The target is an IS110 family transposase from Bacillaceae.

Target sequence: MDFTQNERLKQINEQTLIIGIDIAKHKHVARAIDDRGIDLSKRLIFPNSKEGFKLLLEWAKDLSVQTSRPNLLIGMEPTGHYWMNLAYFLKTHGESPVVVNPMKVK

Starting minibinder sequence: SRFLKMFRAMLKFAEKRLTVPDQLGDNFQVMAKHLRSALEQAIESGELSEEIVRKIRELYEFATRKTREGPTVEDGGEVVRRLKEIIAFIEQ

This is the structural model for those sequences.
């Protein structure tokens, strides 16, 4: 069942693992927070490549278990074009990213 | 009870990620990793009965074997069942 981006952002709760990604040309930076905005882990720096995207998913799933937050919400700002390969990878791997930084949702 | 929290967290992951075909192999690998960690902590601490430790060990071995063989959604269901059993034994 697919929700709109706005509906998904409204469903953030204590079982949600929020991952915000700062997009860059060569490497991205991921931060994981809970529904109150509290950091759940050190940030992950990963290359803008398929190998880096796999590292991101593994890192996120590890945190999902560690924090008891099974519902991933992965988001990024759509500035520039360097986000597009990551967004496509996530979509084809069963994660529908939101194209707005969820770290800014309050 | 830290073990109860630990296994409940693993159960949430298993119900979400091991019962669908998407990335099932990668998800089993994550599960096996966390089961190994839980087993190591259970042995090191001595807090859980030998029966519960045996159930954890058997589930870890199952998950590891299925990761190597290529897991099925049915295997994911079995992980869910055994996690619930472990939780029930700890709650006794």
């Amino acid at each position: 069942m697919d929700f709109t981006q706005n509906e998904r952002l409204k469903q953030i709760n204590e079982q949600t693992l929020i991952i915000g990604i700062d997009i860059a040309k060569h490497k991205h930076v991921a931060r994981a927070i809970d529904d109150r905005g509290i950091d759940l882990s050190k940030r992950l720096i990963f290359p803008n490549s398929k190998e880096g995207f796999k590292l991101l998913l593994e890192w996120a799933k590890d945190l999902s278990v560690q924090t008891s937050r099974p519902n991933l919400l992965i988001g990024m700002e759509p500035t520039g074009h360097y986000w597009m390969n990551l967004a496509y990878f996530l979509k084809t791997h069963g994660e529908s990213p939101v194209v707005v930084n969820p770290m800014k949702v309050k | 009870s830290r073990f109860l929290k630990m296994f409940r967290a693993m159960l949430k992951f298993a119900e979400k990620r091991l019962t669908v075909p998407d990335q099932l192999g990668d998800n089993f690998q994550v599960m096996a990793k966390h089961l190994r960690s839980a087993l190591e902590q259970a042995i090191e601490s001595g807090e859980l009965s030998e029966e519960i430790v045996r159930k954890i060990r058997e589930l870890y071995e199952f998950a590891t074997r299925k990761t190597r063989e290529g897991p099925t959604v049915e295997d994911g269901g079995e992980v869910v069942r055994r996690l619930k059993e472990i939780i029930a034994f700890i709650e006794q």

All structures and outcomes described here are computed predictions, and none rests on a measurement of binding.

## Candidate 1

Changing binder lysine 12 to histidine and glutamine 23 to leucine is predicted to make binding much weaker. In the starting design, Lys12 on helix 1 hydrogen-bonds to target Ser68 and rests against Pro70. The binder's loop residue Gln23 hydrogen-bonds to target Lys61 and the His93 backbone. Leucine's side chain cannot form such bonds, and histidine has less reach than lysine, so either replacement may contribute. The starting sequence remains the working design.

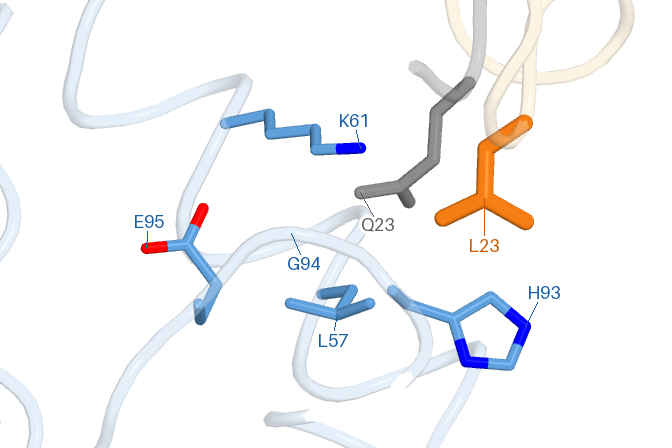
Binder glutamine 23 to leucine, with the old side chain in gray, the new one in orange, and target residues including Lys61, His93 and Glu95 in blue. These views use one predicted model apiece and draw its polar contacts as dashes; the text goes by what most predictions agree on, which may be fewer bonds.

## Candidate 2

Replacing phenylalanine 13 with tyrosine and aspartate 26 with histidine is expected to leave the binder far less able to bind. Binder Phe13 lies against target Lys61 and Val65, whereas Asp26 on binder helix 2 only grazes Lys61. Tyrosine's hydroxyl may suit this largely nonpolar contact poorly, but the candidate has no reliable placement to confirm it.

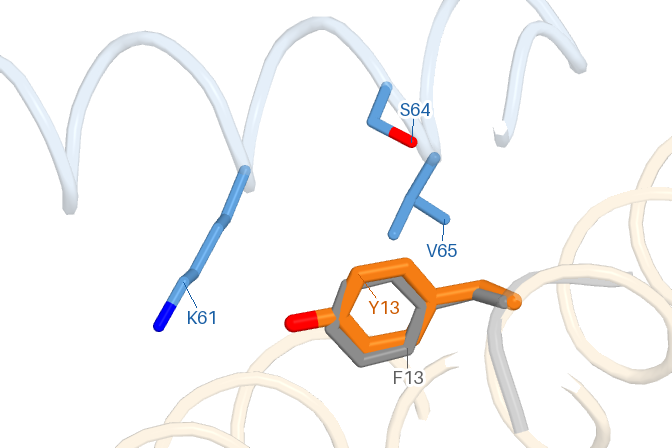
Binder phenylalanine 13 to tyrosine, overlaid on the working design near target Lys61, Ser64 and Val65.

## Candidate 3

For lysine 33 to histidine with histidine 34 to leucine, the computed effect on binding is strongly unfavorable. Both original residues engage target Asp62 from binder helix 2, Lys33 by a salt bridge and His34 by a hydrogen bond. Leucine might preserve the packing of His34 against target Val65, but neither it nor a mostly neutral histidine offers the aspartate a full positive charge.

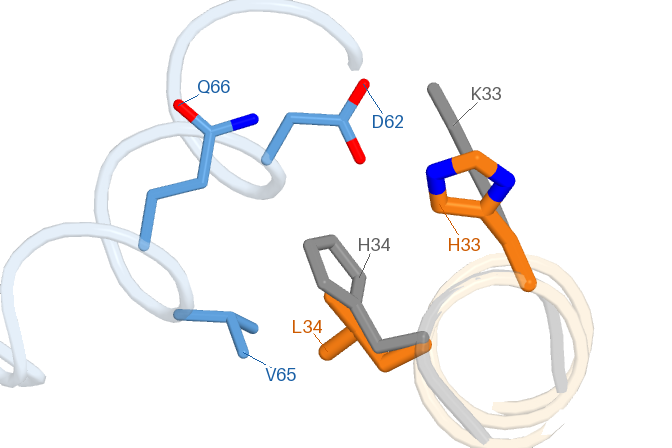
Binder lysine 33 to histidine and histidine 34 to leucine, overlaid on the working design near target Asp62, Val65 and Gln66.

## Candidate 4

Arginine 17 to methionine with asparagine 27 to phenylalanine leads to a large loss of predicted affinity. Binder Arg17 lies against target Leu72 and forms a salt bridge with Glu95, while binder Asn27 hydrogen-bonds to target Lys61. The nonpolar replacements can supply neither polar interaction, which plausibly explains the loss.

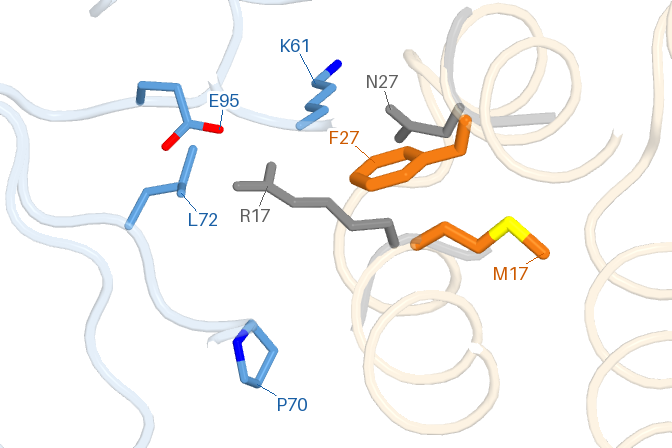
Binder arginine 17 to methionine and asparagine 27 to phenylalanine, overlaid on the working design near target Lys61, Leu72 and Glu95.

## Candidate 5

Compared with the working design, arginine 17 to histidine with glutamine 23 to proline produces much looser modelled binding. Histidine is probably too short and too weakly charged to maintain the salt bridge to target Glu95. Proline lacks glutamine's side-chain amide and may also distort the binder loop beside target His93.

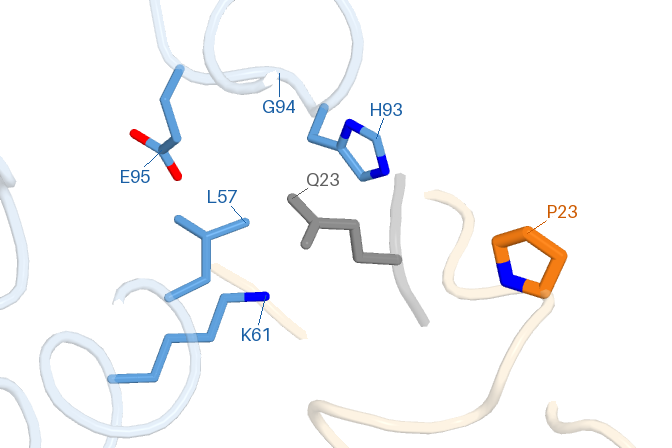
Binder glutamine 23 to proline, overlaid on the working design near target Lys61 and His93.

## Candidate 6

Changing phenylalanine 13 to methionine and glutamine 23 to glutamate is predicted to make binding much weaker. Methionine is nonpolar but lacks the flat ring that meets target Lys61 and Val65. Glutamate could attract Lys61, yet it cannot donate a hydrogen bond to the target backbone as glutamine can. No dependable complex emerges to distinguish these explanations.

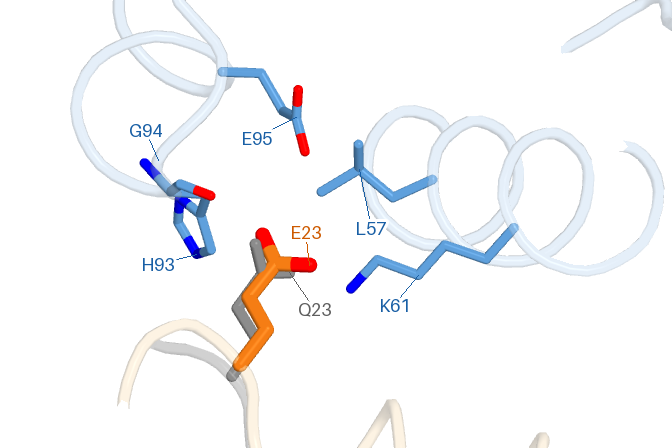
Binder glutamine 23 to glutamate, overlaid on the working design near target Lys61, His93 and Glu95.

## Candidate 7

The combination of glutamine 23 to aspartate and threonine 64 to aspartate is expected to leave the binder far less able to bind. The shorter Asp23 may fail to reach target Lys61 and His93, and it would bring negative charge toward target Glu95. Binder Thr64, on helix 3, has no persistent contact with the target.

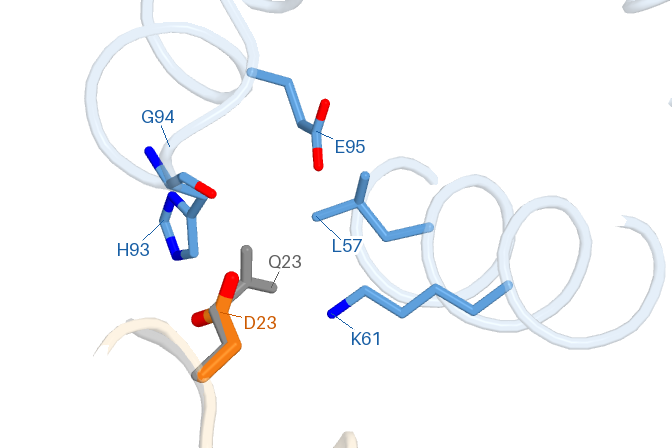
Binder glutamine 23 to aspartate, overlaid on the working design near target Lys61, His93 and Glu95.

## Candidate 8

For phenylalanine 13 to tyrosine with histidine 34 to lysine, the predicted effect on binding is strongly unfavorable. Both original rings touch target Val65. Lysine could in principle replace histidine's hydrogen bond to target Asp62 with a salt bridge, so disturbed packing around Val65 is a possible cause. Tyr13 also appears in candidate 2, but is never tested alone.

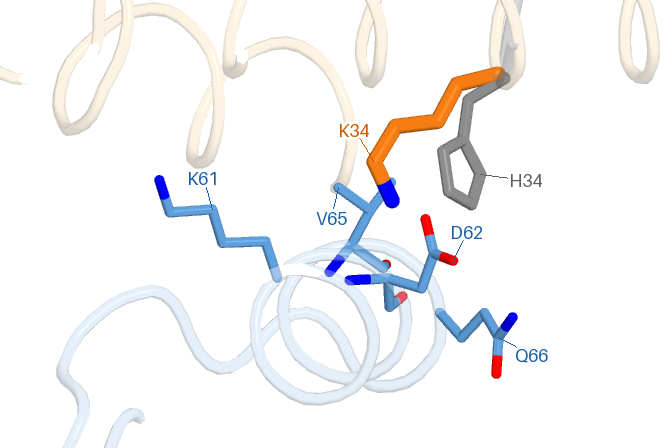
Binder histidine 34 to lysine, overlaid on the working design near target Asp62 and Val65.

## Candidate 9

Glutamine 23 to tyrosine with valine 30 to lysine leads to a large loss of predicted affinity. Binder Val30, on helix 2, provides a small nonpolar surface for target Lys61, and a lysine here would bring two positive charges together. The bulky tyrosine may also fit poorly where glutamine links target Lys61 and His93.

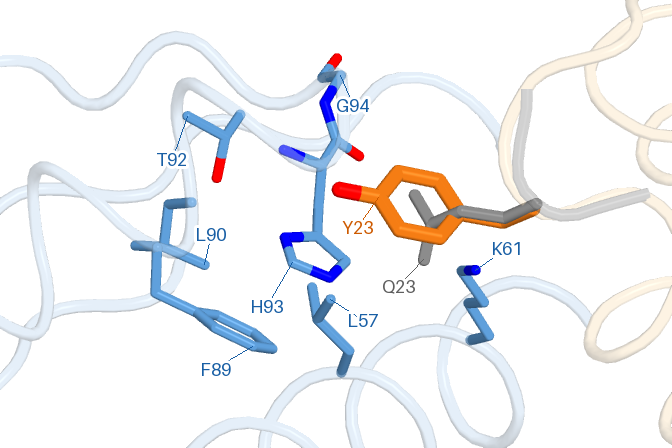
Binder glutamine 23 to tyrosine, overlaid on the working design near target Lys61, Thr92 and His93.

## Candidate 10

Relative to the working design, lysine 12 to histidine with arginine 17 to leucine produces much looser computed binding. Binder helix 1 gives up two long, positive side chains, one reaching target Ser68 and Pro70, the other Leu72 and Glu95. Leucine could still offer nonpolar packing, but no salt bridge. Like all the preceding candidates, this one cannot be placed on the target with confidence, so its contacts are unknown.

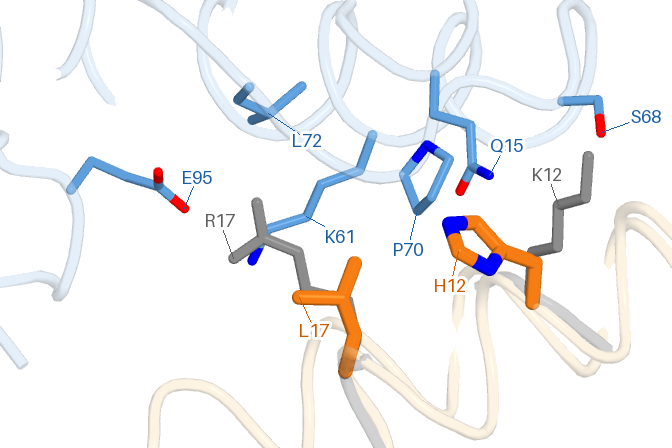
Binder lysine 12 to histidine and arginine 17 to leucine, overlaid on the working design near target Ser68, Pro70, Leu72 and Glu95.

## Candidate 11

Changing alanine 9 to serine and threonine 64 to aspartate is predicted to make binding stronger. Binder Ala9, on helix 1, rests against target Ser68. Serine keeps that contact and adds a hydrogen bond with little extra bulk, while binder Asp64, like threonine, forms no lasting target contact. The new bond is a plausible cause, although the replacements are not tested separately. The result also suggests that Asp23 is the greater liability in candidate 7. Both Ser9 and Asp64 enter the working design.

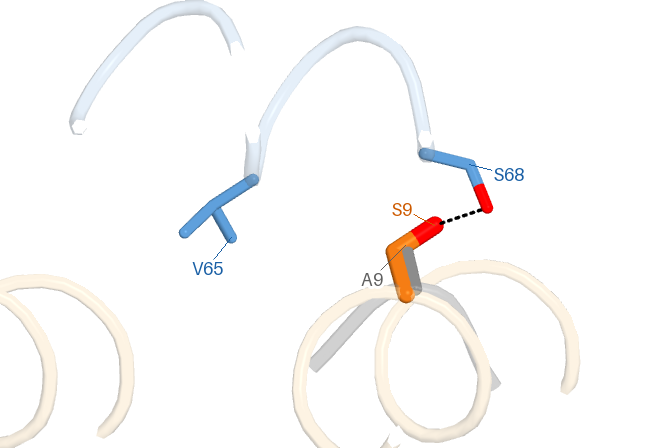
Binder alanine 9 to serine, with target Val65 and Ser68.

## Candidate 12

The combination of arginine 36 to lysine and glycine 77 to lysine is expected to leave the binder better able to bind. Neither position 36 on helix 2 nor position 77 on helix 4 touches the target consistently, before or after, so contacts do not explain the gain. Lysine favors helices more than glycine does and may stabilize the fold. Both replacements are carried into the working design.

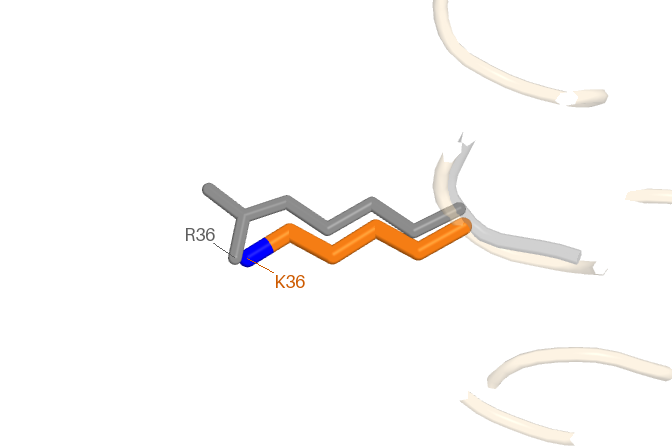
Binder arginine 36 to lysine, with no target residue near enough to be drawn.

## Candidate 13

For lysine 16 to alanine with arginine 17 to lysine, the computed effect on binding is strongly unfavorable. Binder Ala16 still touches target Pro70 but loses lysine's hydrogen bond to Asn71. Binder Lys17 keeps the salt bridge to target Glu95 and avoids arginine's close approach to the like-charged target Lys61, but no longer meets Leu72. The unchanged binder Lys12 also loses its contacts with target Ser68 and Pro70. Preserving the salt bridge thus appears insufficient when the surrounding helix 1 contacts give way.

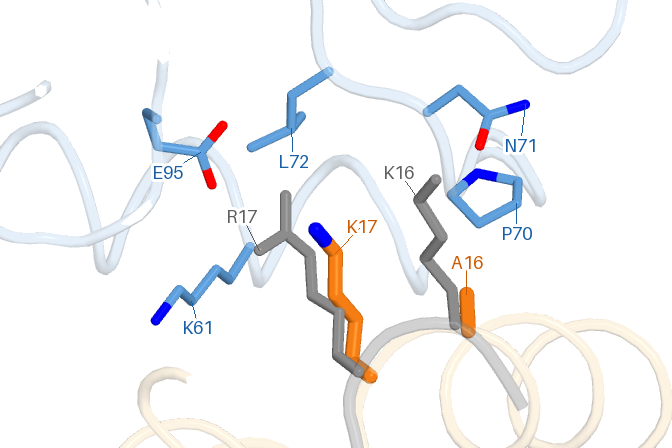
Binder lysine 16 to alanine and arginine 17 to lysine, with target Pro70, Asn71, Leu72 and Glu95.

## Candidate 14

Arginine 17 to lysine with valine 30 to tyrosine leads to a large loss of predicted affinity. The bound arrangement is uncertain. Binder Lys17 may again forfeit the packing against target Leu72, and tyrosine may be too large for valine's place beside target Lys61.

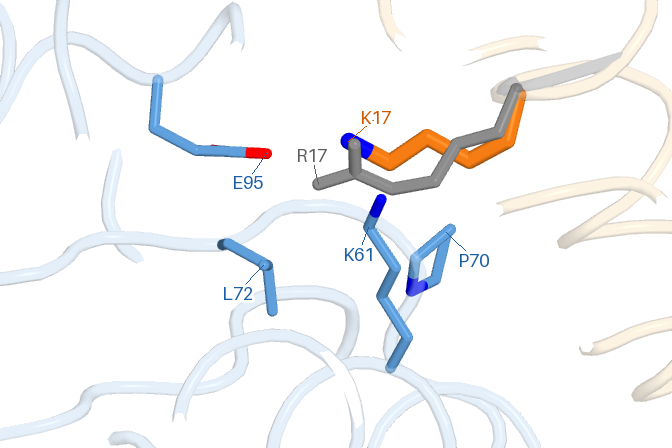
Binder arginine 17 to lysine, overlaid on the working design near target Lys61, Leu72 and Glu95.

## Candidate 15

Compared with the working design, lysine 12 to methionine with lysine 33 to glutamate produces looser modelled binding. Binder Met12 lies against target Gln15, Ser68 and Pro70, but lacks the hydrogen bond to Ser68. Binder Glu33 turns the salt bridge with target Asp62 into a close pairing of negative charges. The added packing apparently does not offset these costs, although the decline is smaller than for the other rejected candidates so far.

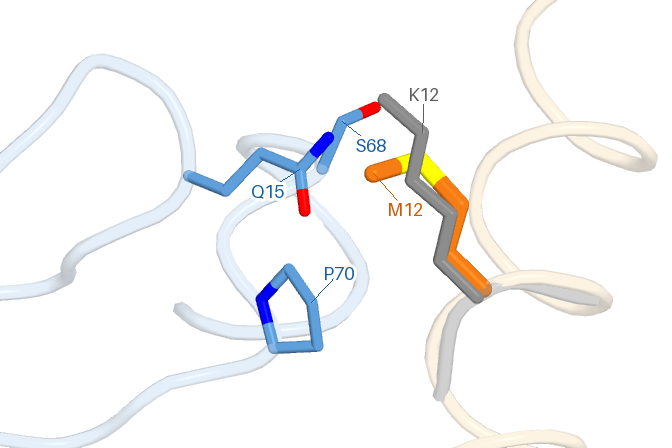
Binder lysine 12 to methionine, with target Gln15, Ser68 and Pro70.

## Candidate 16

Changing phenylalanine 13 to tryptophan and arginine 17 to methionine is predicted to make binding much weaker. The larger ring may crowd target Lys61 and Val65, and methionine has no charge to pair with target Glu95. These explanations remain inferences, since the candidate yields no well-defined complex.

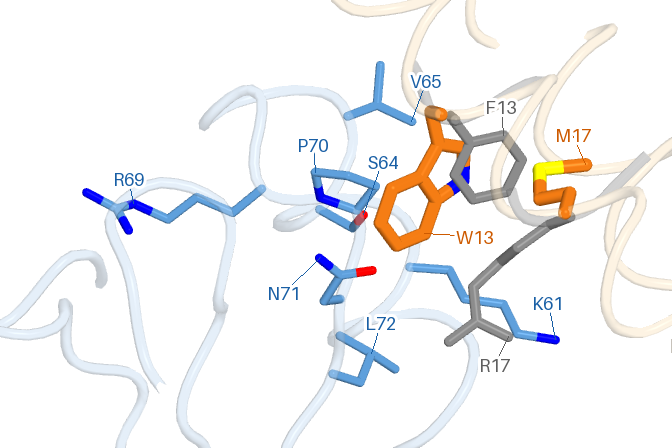
Binder phenylalanine 13 to tryptophan and arginine 17 to methionine, overlaid on the working design near target Lys61, Val65 and Leu72.

## Candidate 17

The combination of methionine 10 to phenylalanine and glutamine 23 to histidine is expected to leave the binder far less able to bind. Phe10 on binder helix 1 settles against target Val65, which methionine only brushes. In the current working design, Gln23 simply rests on target His93; histidine keeps that contact and adds a hydrogen bond to the target Thr92 backbone. Binder Lys33 gains a salt bridge to target Glu58, while binder Ser9 loses its hydrogen bond to target Ser68. That loss may matter, but the contacts do not readily explain so large a decline.

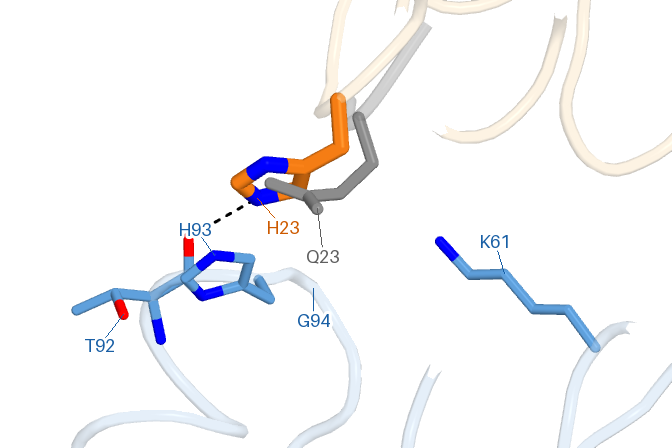
Binder glutamine 23 to histidine, with target Lys61, Thr92 and His93.

## Final design and target preferences

The best design in the series is candidate 12, which is predicted to bind far better than the start. It carries alanine 9 to serine, arginine 36 to lysine, threonine 64 to aspartate and glycine 77 to lysine.

Final sequence: SRFLKMFRSMLKFAEKRLTVPDQLGDNFQVMAKHLKSALEQAIESGELSEEIVRKIRELYEFADRKTREGPTVEDGKEVVRRLKEIIAFIEQ

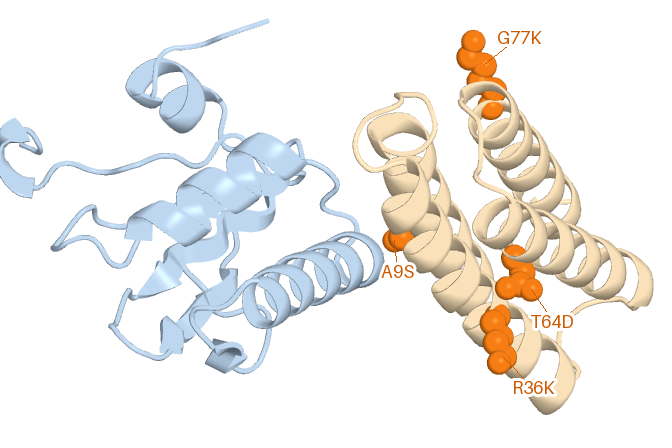
The final complex, with the target in pale blue, the binder in pale orange, and side chains that differ from the start as orange spheres.

The predictions favor an interface carried by binder helices 1 and 2 and the loop between them. Because every candidate combines two replacements, the preferences at single positions are inferred. On helix 1, they point to a small hydroxyl-bearing residue at position 9 and lysines at 12 and 16, which together engage target Ser68, Pro70 and Asn71. Phenylalanine at 13 suits target Lys61 and Val65, and arginine at 17 combines packing on target Leu72 with a salt bridge to Glu95.

In the loop and helix 2, the predictions favor glutamine at 23 against target His93, with asparagine at 27 and a compact valine at 30 around target Lys61. Target Asp62 is served by a positive charge at 33 and a hydrogen-bonding histidine at 34. Outside the interface, binder Lys36 and Lys77 are favored as a pair.

The predictions weigh against exchanging polar contacts for nonpolar side chains, placing like charges beside target Lys61 or Asp62, and adding bulk at binder positions 13 and 30. Even conservative replacements at binder positions 13, 17 and 23 occur only in candidates with much weaker predicted binding, which suggests that this surface selects for side-chain shape as well as charge.